A minibinder and its variants against a bacterial PadR family regulator

The surface covered by the binder was a mostly helical patch on a bacterial DNA-binding transcriptional regulator of the PadR family. It combined glycines, which leave the main chain accessible, with tyrosines, aliphatic side chains and a loop bearing positive charges. The binder was a helical miniprotein of 81 residues.

Target sequence: MPESSERGALTEAVFYILLSLYTAMHGYAIMQNVKDLSHGRVDLGAGTLYGAINTLLEKNWIRAIEGEEGSRRKEYEITELGKTVIQGELIRLEELIANGKRIAGGESK

Starting binder sequence: SGEDEALLALLRRLARHPELEEERFRVALELARRFVRREEHRRADRVFELVKDDPAQLRRLYDAAFEVGDEVAEERARAAR

In silico complex, binder last:
């Protein structure tokens, strides 16, 4: 587990944004990929998406990749720190699932 | 403000007129730029909801929102030095 309460659970939106950015992509593509991964539940408007991207940039969980032409269409990509954050979240979710199945599911364990 | 709400009402009327596509885009772009610049992300999202059935306009608005967001971020970085 991450060692600080400041590292609380990721929102579903942040989780899928980070997963999407294992492949470098621009903002509209991120929205489409997040919508697909969440089966439509996370349908981010451009303002909300940019706000999330800016926060992730400030945290150094993702980085911007400048276009070759100096295009205003930047791409983004997850950093090694962002990947570590994802791994921490996966560990957290596995614990939640295991406890949930043990207590609520009546599983053979 | 009252101007923002008037522009939103205008955008809703334009959405019912497919032949006024460029006018609709200009109004949507102006609203999106205003809201993104002020970091009113939920209000910007309302604009995108009004044009979401037009993928070409939606893509253009995403590009514009990111451009404005980057401009604001650069302005803040310069002001902080």
């Amino acid at each position: 587990m991450p060692e600080s309460s400041e590292r609380g659970a990721l929102t579903e939106a942040v989780f899928y944004i980070l997963l999407s950015l294992y492949t470098a992509m621009h903002g509209y593509a991120i929205m489409q990929n997040v919508k697909d991964l969440s089966h439509g539940r996370v349908d981010l408007g451009a303002g909300t998406l940019y706000g999330a991207i800016n926060t992730l940039l400030e945290k150094n969980w993702i980085r911007a990749i400048e276009g070759e032409e100096g295009s205003r269409r930047k791409e983004y990509e997850i950093t090694e720190l962002g990947k570590t954050v994802i791994q921490g979240e996966l560990i957290r979710l596995e614990e939640l699932i295991a406890n949930g199945k043990r207590i609520a599911g009546g599983e053979s364990k | 403000s009252g101007e923002d709400e008037a522009l939103l009402a205008l955008l809703r009327r334009l959405a019912r007129h497919p032949e006024l596509e460029e006018e609709r885009f200009r109004v949507a772009l102006e609203l999106a730029r205003r809201f993104v610049r002020r970091e009113e992300h939920r209000r910007a999202d309302r604009v995108f909801e009004l044009v979401k059935d037009d993928p070409a306009q939606l893509r253009r608005l995403y590009d514009a929102a990111f451009e404005v967001g980057d401009e604001v971020a650069e302005e803040r970085a310069r002001a902080a030095r």

All structures and effects on binding described here were predicted by computer, and none was measured. Each step made one mutation in the parent, meaning the best design up to that point.

Step 1. The mutation was D to L at position 70, in the binder's fourth helix. The starting design had no reliable placement on the target, so the aspartate's partners were unknown. Leucine made predicted binding essentially no different, and the parent was kept. The variant could not be placed either, and exchanging charge for a hydrophobic group offered no evident advantage.

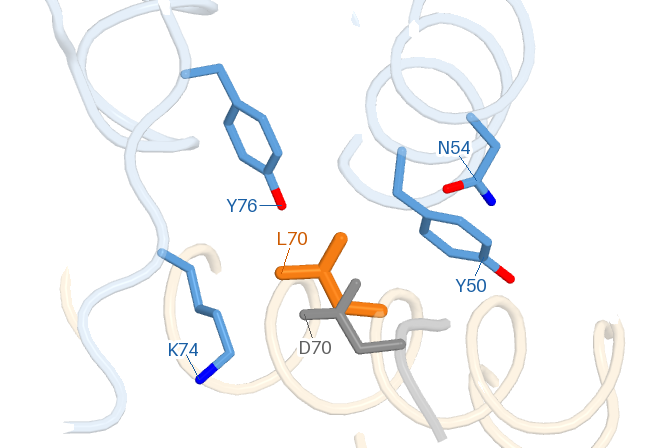
D to L at position 70, with the old side chain in gray, the new one in orange, and target Y50, N54, K74 and Y76 in blue. Each close-up shows one of several predicted models, with close polar atoms joined by dashes; the text counts only contacts that most of the models share.

Step 2. R to Q at position 59 removed a positive charge from the same helix, again at a residue with undefined contacts. Compared with the parent, this binder showed a loss of predicted affinity and was set aside. Its docking remained uncertain, leaving the loss without a structural explanation.

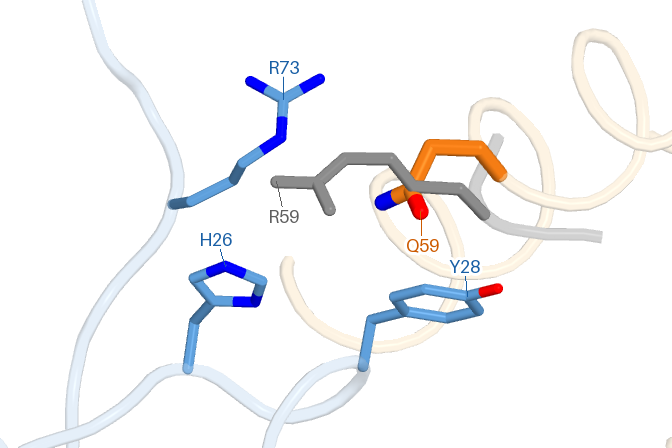
R to Q at position 59, with target H26, Y28 and R73.

Step 3. F to L at position 66 replaced an aromatic ring in the fourth helix, its partners likewise unknown, with a smaller aliphatic group. Following the mutation, computed binding was reduced, and phenylalanine stayed. No dependable complex emerged, so a need for the ring's broader surface could only be conjectured.

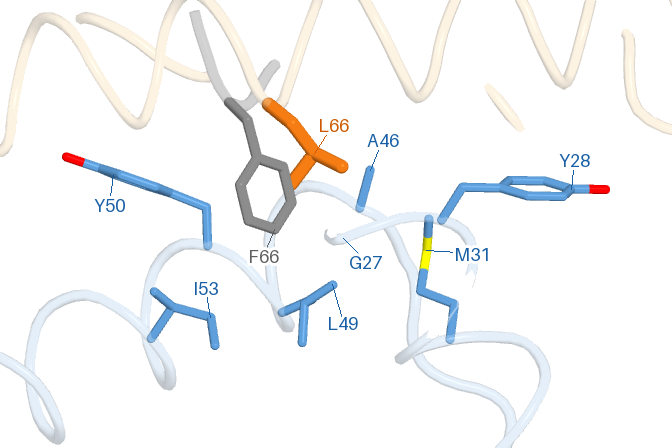
F to L at position 66, with target residues including G27, L49, Y50 and I53.

Step 4. D to E at position 70 lengthened the aspartate, which had no assignable contacts, by one methylene group. The model suggested that this left affinity higher than before, and the variant became the parent. The binder now took a defined position, with E70 lying against target K74 and hydrogen bonding to target Y76. Since leucine had not helped, the likely requirement was a polar group with sufficient reach.

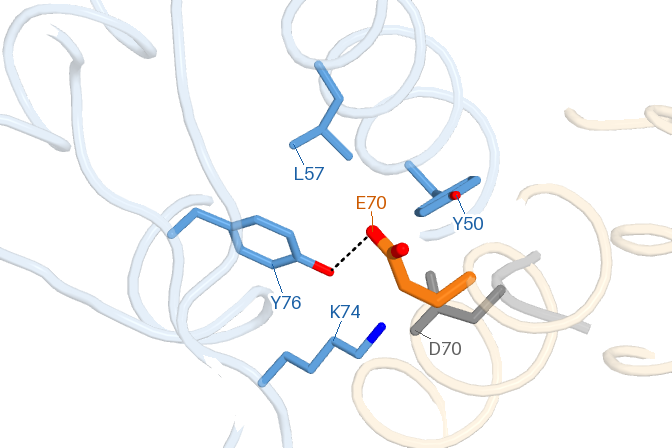
D to E at position 70, with target Y50, L57, K74 and Y76.

Step 5. D to A at position 63 removed a fourth-helix carboxylate that rested against target R73 in a salt bridge. The mutation made modelled binding about the same, and the parent stood. Alanine had no persistent contact with the target. The ion pair apparently contributed little on balance, as often happens when water competes for the charges.

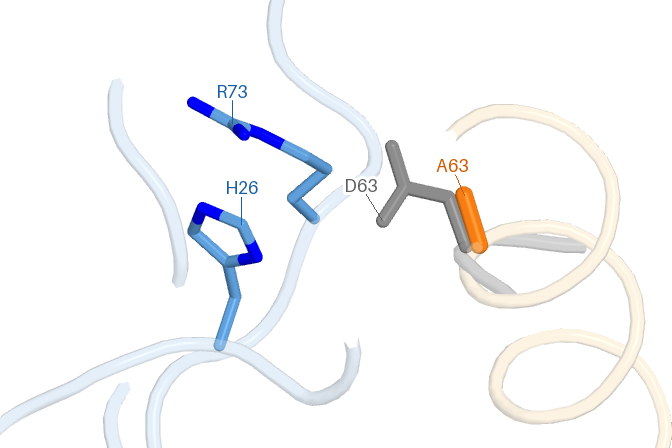
D to A at position 63, with target H26 and R73.

Step 6. A to R at position 73 enlarged a fourth-helix residue that only grazed target Y50 and N54. Relative to the parent, this binder showed a large gain in predicted affinity and was carried forward. The arginine packed against target L57, while binder E70 gained packing with target Y50 and Y76 and a hydrogen bond to Y50. A closer fit across this region probably outweighed the arginine's proximity to the positive charge of target K74.

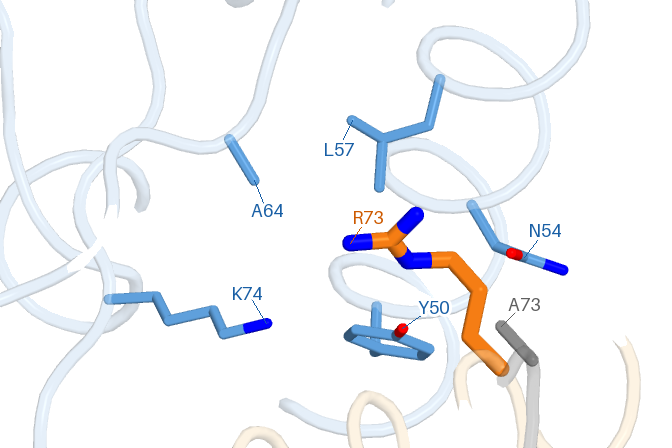
A to R at position 73, with target Y50, N54, L57, A64 and K74.

Step 7. R to M at position 73 substituted a neutral chain for the arginine lying on target L57 near target K74. After this mutation, predicted binding was greatly reduced, and arginine was retained. Methionine merely brushed target Y50 and N54, as alanine had, and binder E70 lost its newly gained tyrosine contacts. Arginine's reach or polar tip seemed to matter more than relief from charge repulsion.

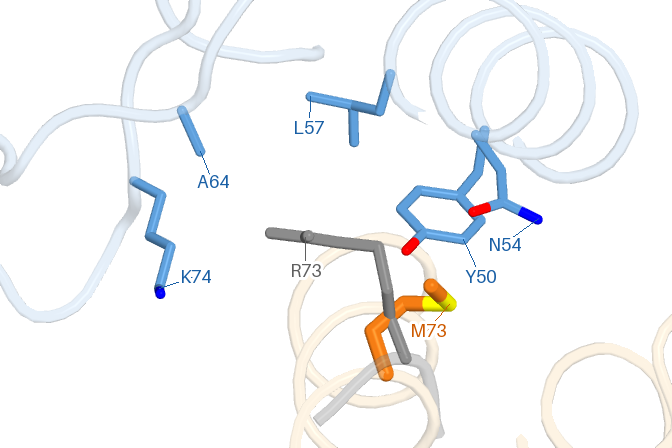
R to M at position 73, with target Y50, N54, L57, A64 and K74.

Step 8. E to K at position 74 reversed the charge of a fourth-helix residue that formed a salt bridge with target K74. The model put affinity lower than before, and the parent was unchanged. The binder's new lysine sat near the target's lysine, so repulsion had presumably replaced attraction. Binder R73 was no longer close to that target charge, but any benefit appeared insufficient.

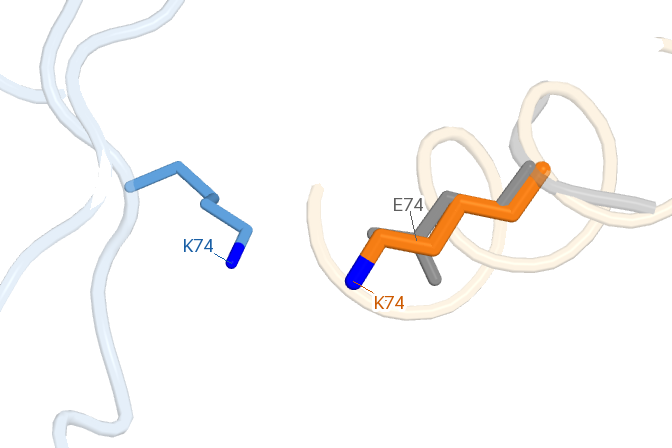
E to K at binder position 74, with target K74.

Step 9. D to H at position 45 altered the third helix. The aspartate lay against target G45 and hydrogen bonded to the backbone of target A46, G47 and T48, as well as the T48 side chain. Histidine made predicted binding much weaker and was not kept. The binder could no longer be placed reliably. A compact carboxylate suits the free amide groups at the start of a helix, as found here on the target, and a bulkier, largely neutral ring probably could not substitute.

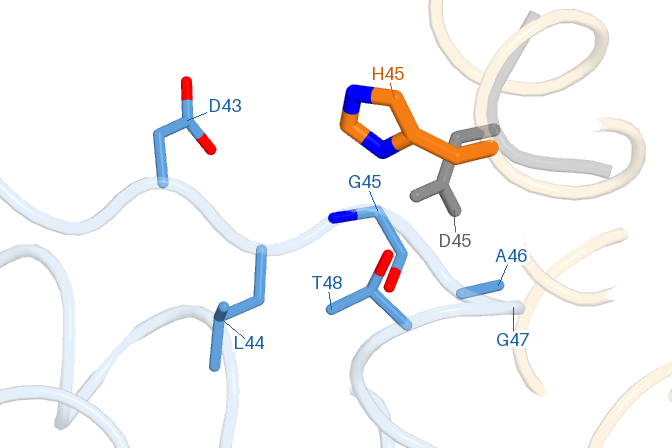
D to H at position 45, laid onto the parent's pose, with target D43, L44, G45, A46, G47 and T48.

Step 10. D to S at position 63 put a hydroxyl in place of the carboxylate paired with target R73. Against the parent, the serine variant showed a loss of computed affinity and was dropped. Serine scarcely reached that arginine. The missing salt bridge did not by itself explain the result, because alanine had been tolerated here, although in an earlier parent. Serine's poorer helix propensity may have contributed.

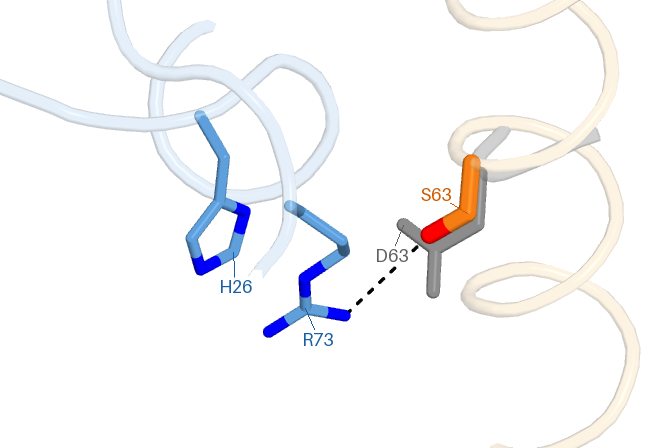
D to S at position 63, with target H26 and R73.

Step 11. Y to M at position 62 replaced a fourth-helix tyrosine nestled among target Y28, M31, G45, A46 and L49 and hydrogen bonded to the backbone of target L44. Following the exchange, modelled binding was sharply reduced, and the parent was kept. Methionine held only Y28, M31 and A46, without the hydrogen bond. Binder E70 also lost its hydrogen bond to target Y50 and its packing against Y50 and Y76, suggesting that the tyrosine helped seat the whole helix.

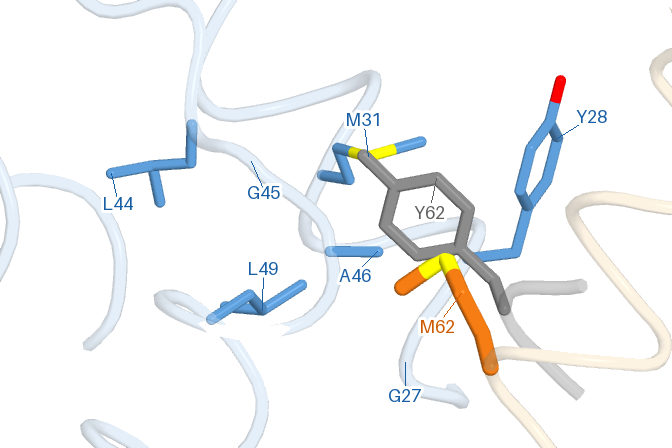
Y to M at position 62, with target residues including Y28, M31, L44, A46 and L49.

Step 12. Y to E at position 62 exchanged the same ring, with its packing and its bond to target L44, for an acid. The model indicated that this left affinity far lower than before, so tyrosine remained. No trustworthy arrangement of the complex was found. A carboxylate was probably costly to bury in this largely nonpolar site and could not reproduce the ring's surface.

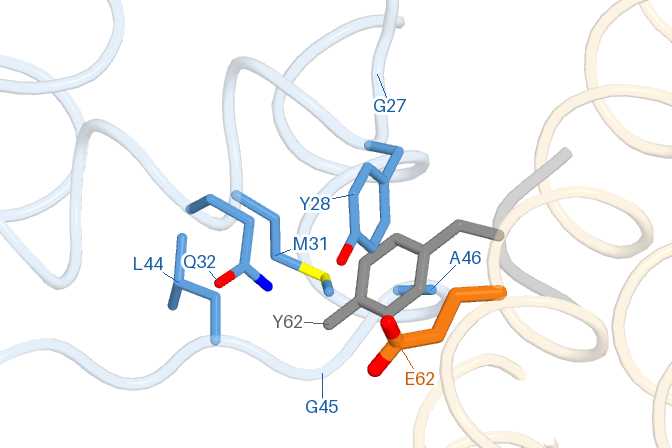
Y to E at position 62, with target residues including Y28, M31, Q32 and L44.

Step 13. H to Y at position 41 changed a third-helix residue that touched target G47 and G51 and hydrogen bonded to the G47 backbone. Tyrosine made predicted binding stronger, and this variant became the parent. The hydrogen bond disappeared, but the larger ring covered target Y50 along with both glycines. Glycines leave room for a flat ring to lie against a helix, and the added packing plausibly repaid the lost bond.

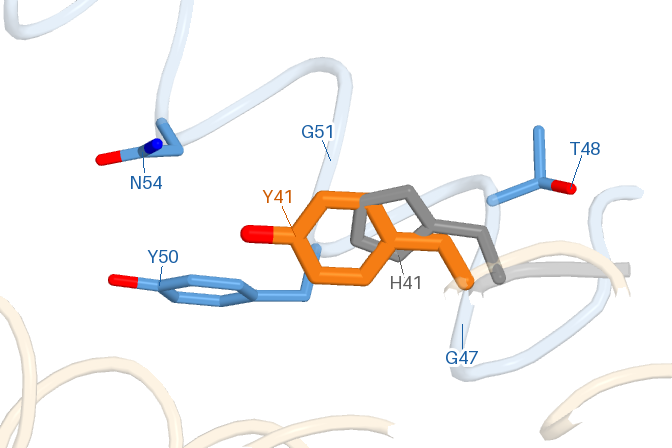
H to Y at position 41, with target G47, T48, Y50, G51 and N54.

Step 14. Y to M at position 62 was made in the new parent, where the tyrosine kept its earlier packing and its bond to target L44. Compared with that parent, the variant showed a loss of predicted affinity and was not adopted. Methionine contacted target G27, Y28, M31 and A46. Binder F48 and E67 gained contact with target G47 and R72, respectively, while binder D45 and A65 lost packing against target T48 and A46. This rearrangement may have softened the penalty relative to step 11 without making up for the ring and its hydrogen bond.

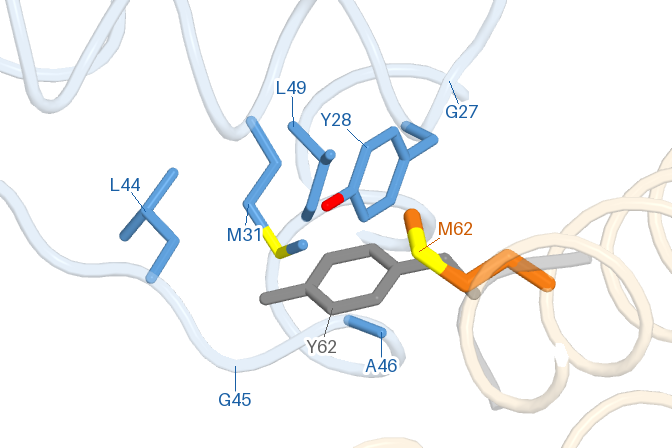
Y to M at position 62, with target residues including G27, Y28, M31, L44 and A46.

Step 15. V to F at position 36 enlarged a second-helix residue that had no lasting contact with the target. After the mutation, computed binding was essentially unaltered, and valine stayed. The ring reached target G47 and Y50, but binder D45 lost packing against target T48, as did binder Y62 against target G45 and L49. Gains and losses apparently cancelled.

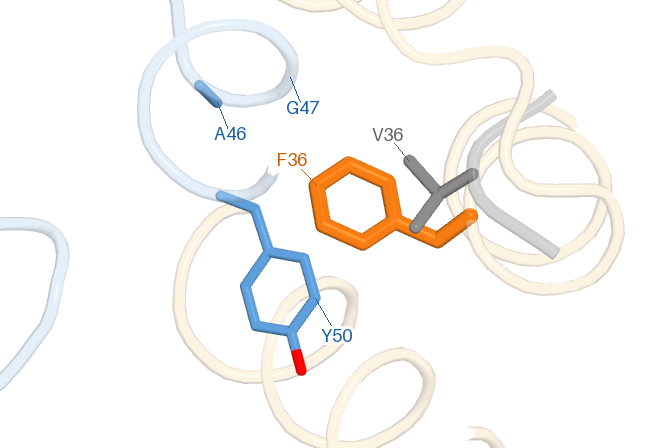
V to F at position 36, with target A46, G47 and Y50.

Step 16. Y to R at position 62 introduced a positive charge where the tyrosine met target Y28, M31, G45, A46, L49 and the L44 backbone. The model placed affinity far lower than before, and the parent was retained. As with glutamate, the binder's position became uncertain. The site therefore seemed to disfavor a charge of either sign in place of the ring.

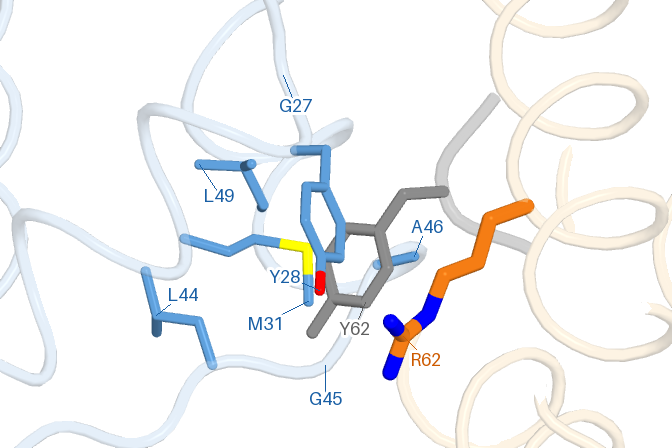
Y to R at position 62, with target residues including Y28, M31, L44 and L49.

Step 17. R to I at position 73 exchanged the arginine resting on target L57 for a shorter, branched residue. Isoleucine made predicted binding weaker and was not carried forward. It had only glancing contact with target Y50, N54 and L57, and binder E70 lost its hydrogen bond to target Y50 and its packing against Y50 and Y76. As with methionine, hydrophobicity alone appeared unable to maintain the local fit.

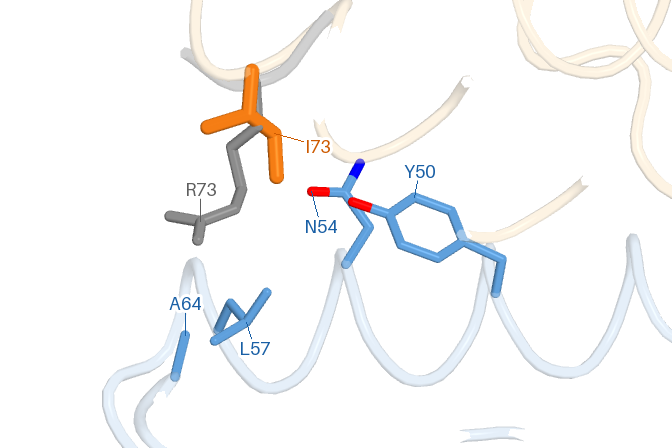
R to I at position 73, with target Y50, N54, L57 and A64.

The best design overall came from step 13 and combined D to E at position 70, A to R at position 73 and H to Y at position 41. Its predicted binding was far better than that of the start, and its interface was modelled with confidence.

Final binder sequence: SGEDEALLALLRRLARHPELEEERFRVALELARRFVRREEYRRADRVFELVKDDPAQLRRLYDAAFEVGEEVREERARAAR

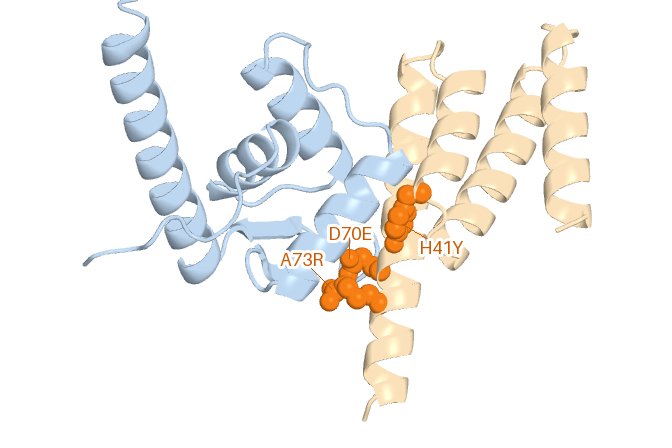
The final complex, with the target in pale blue, the binder in pale orange and the side chains that differ from the start as orange spheres.

The predictions favored an interface carried by the binder's third and fourth helices. In the third, they favored aspartate at position 45 to meet the target backbone from A46 to T48, and tyrosine at 41 to cover target G47, Y50 and G51. In the fourth, they favored tyrosine at 62 for packing and a backbone hydrogen bond, and phenylalanine at 66, which in the final complex lay against target G27, L49, Y50, I53 and Y76. Further along, the preferred residues were glutamate at 70 to reach target Y50 and Y76, arginine at 73 against target L57, and an acid at 74 opposite target K74. Arginine at 59, which rested on target Y28, was preferred to glutamine, although that comparison was made only in the starting design.

The choices to avoid, according to the same predictions, were histidine at binder position 45, charged residues or methionine at 62, serine at 63, leucine at 66, short or purely hydrophobic side chains at 70 and 73, and a positive charge at 74. Added bulk at 36 brought no predicted gain, since its new contacts came with the loss of existing ones.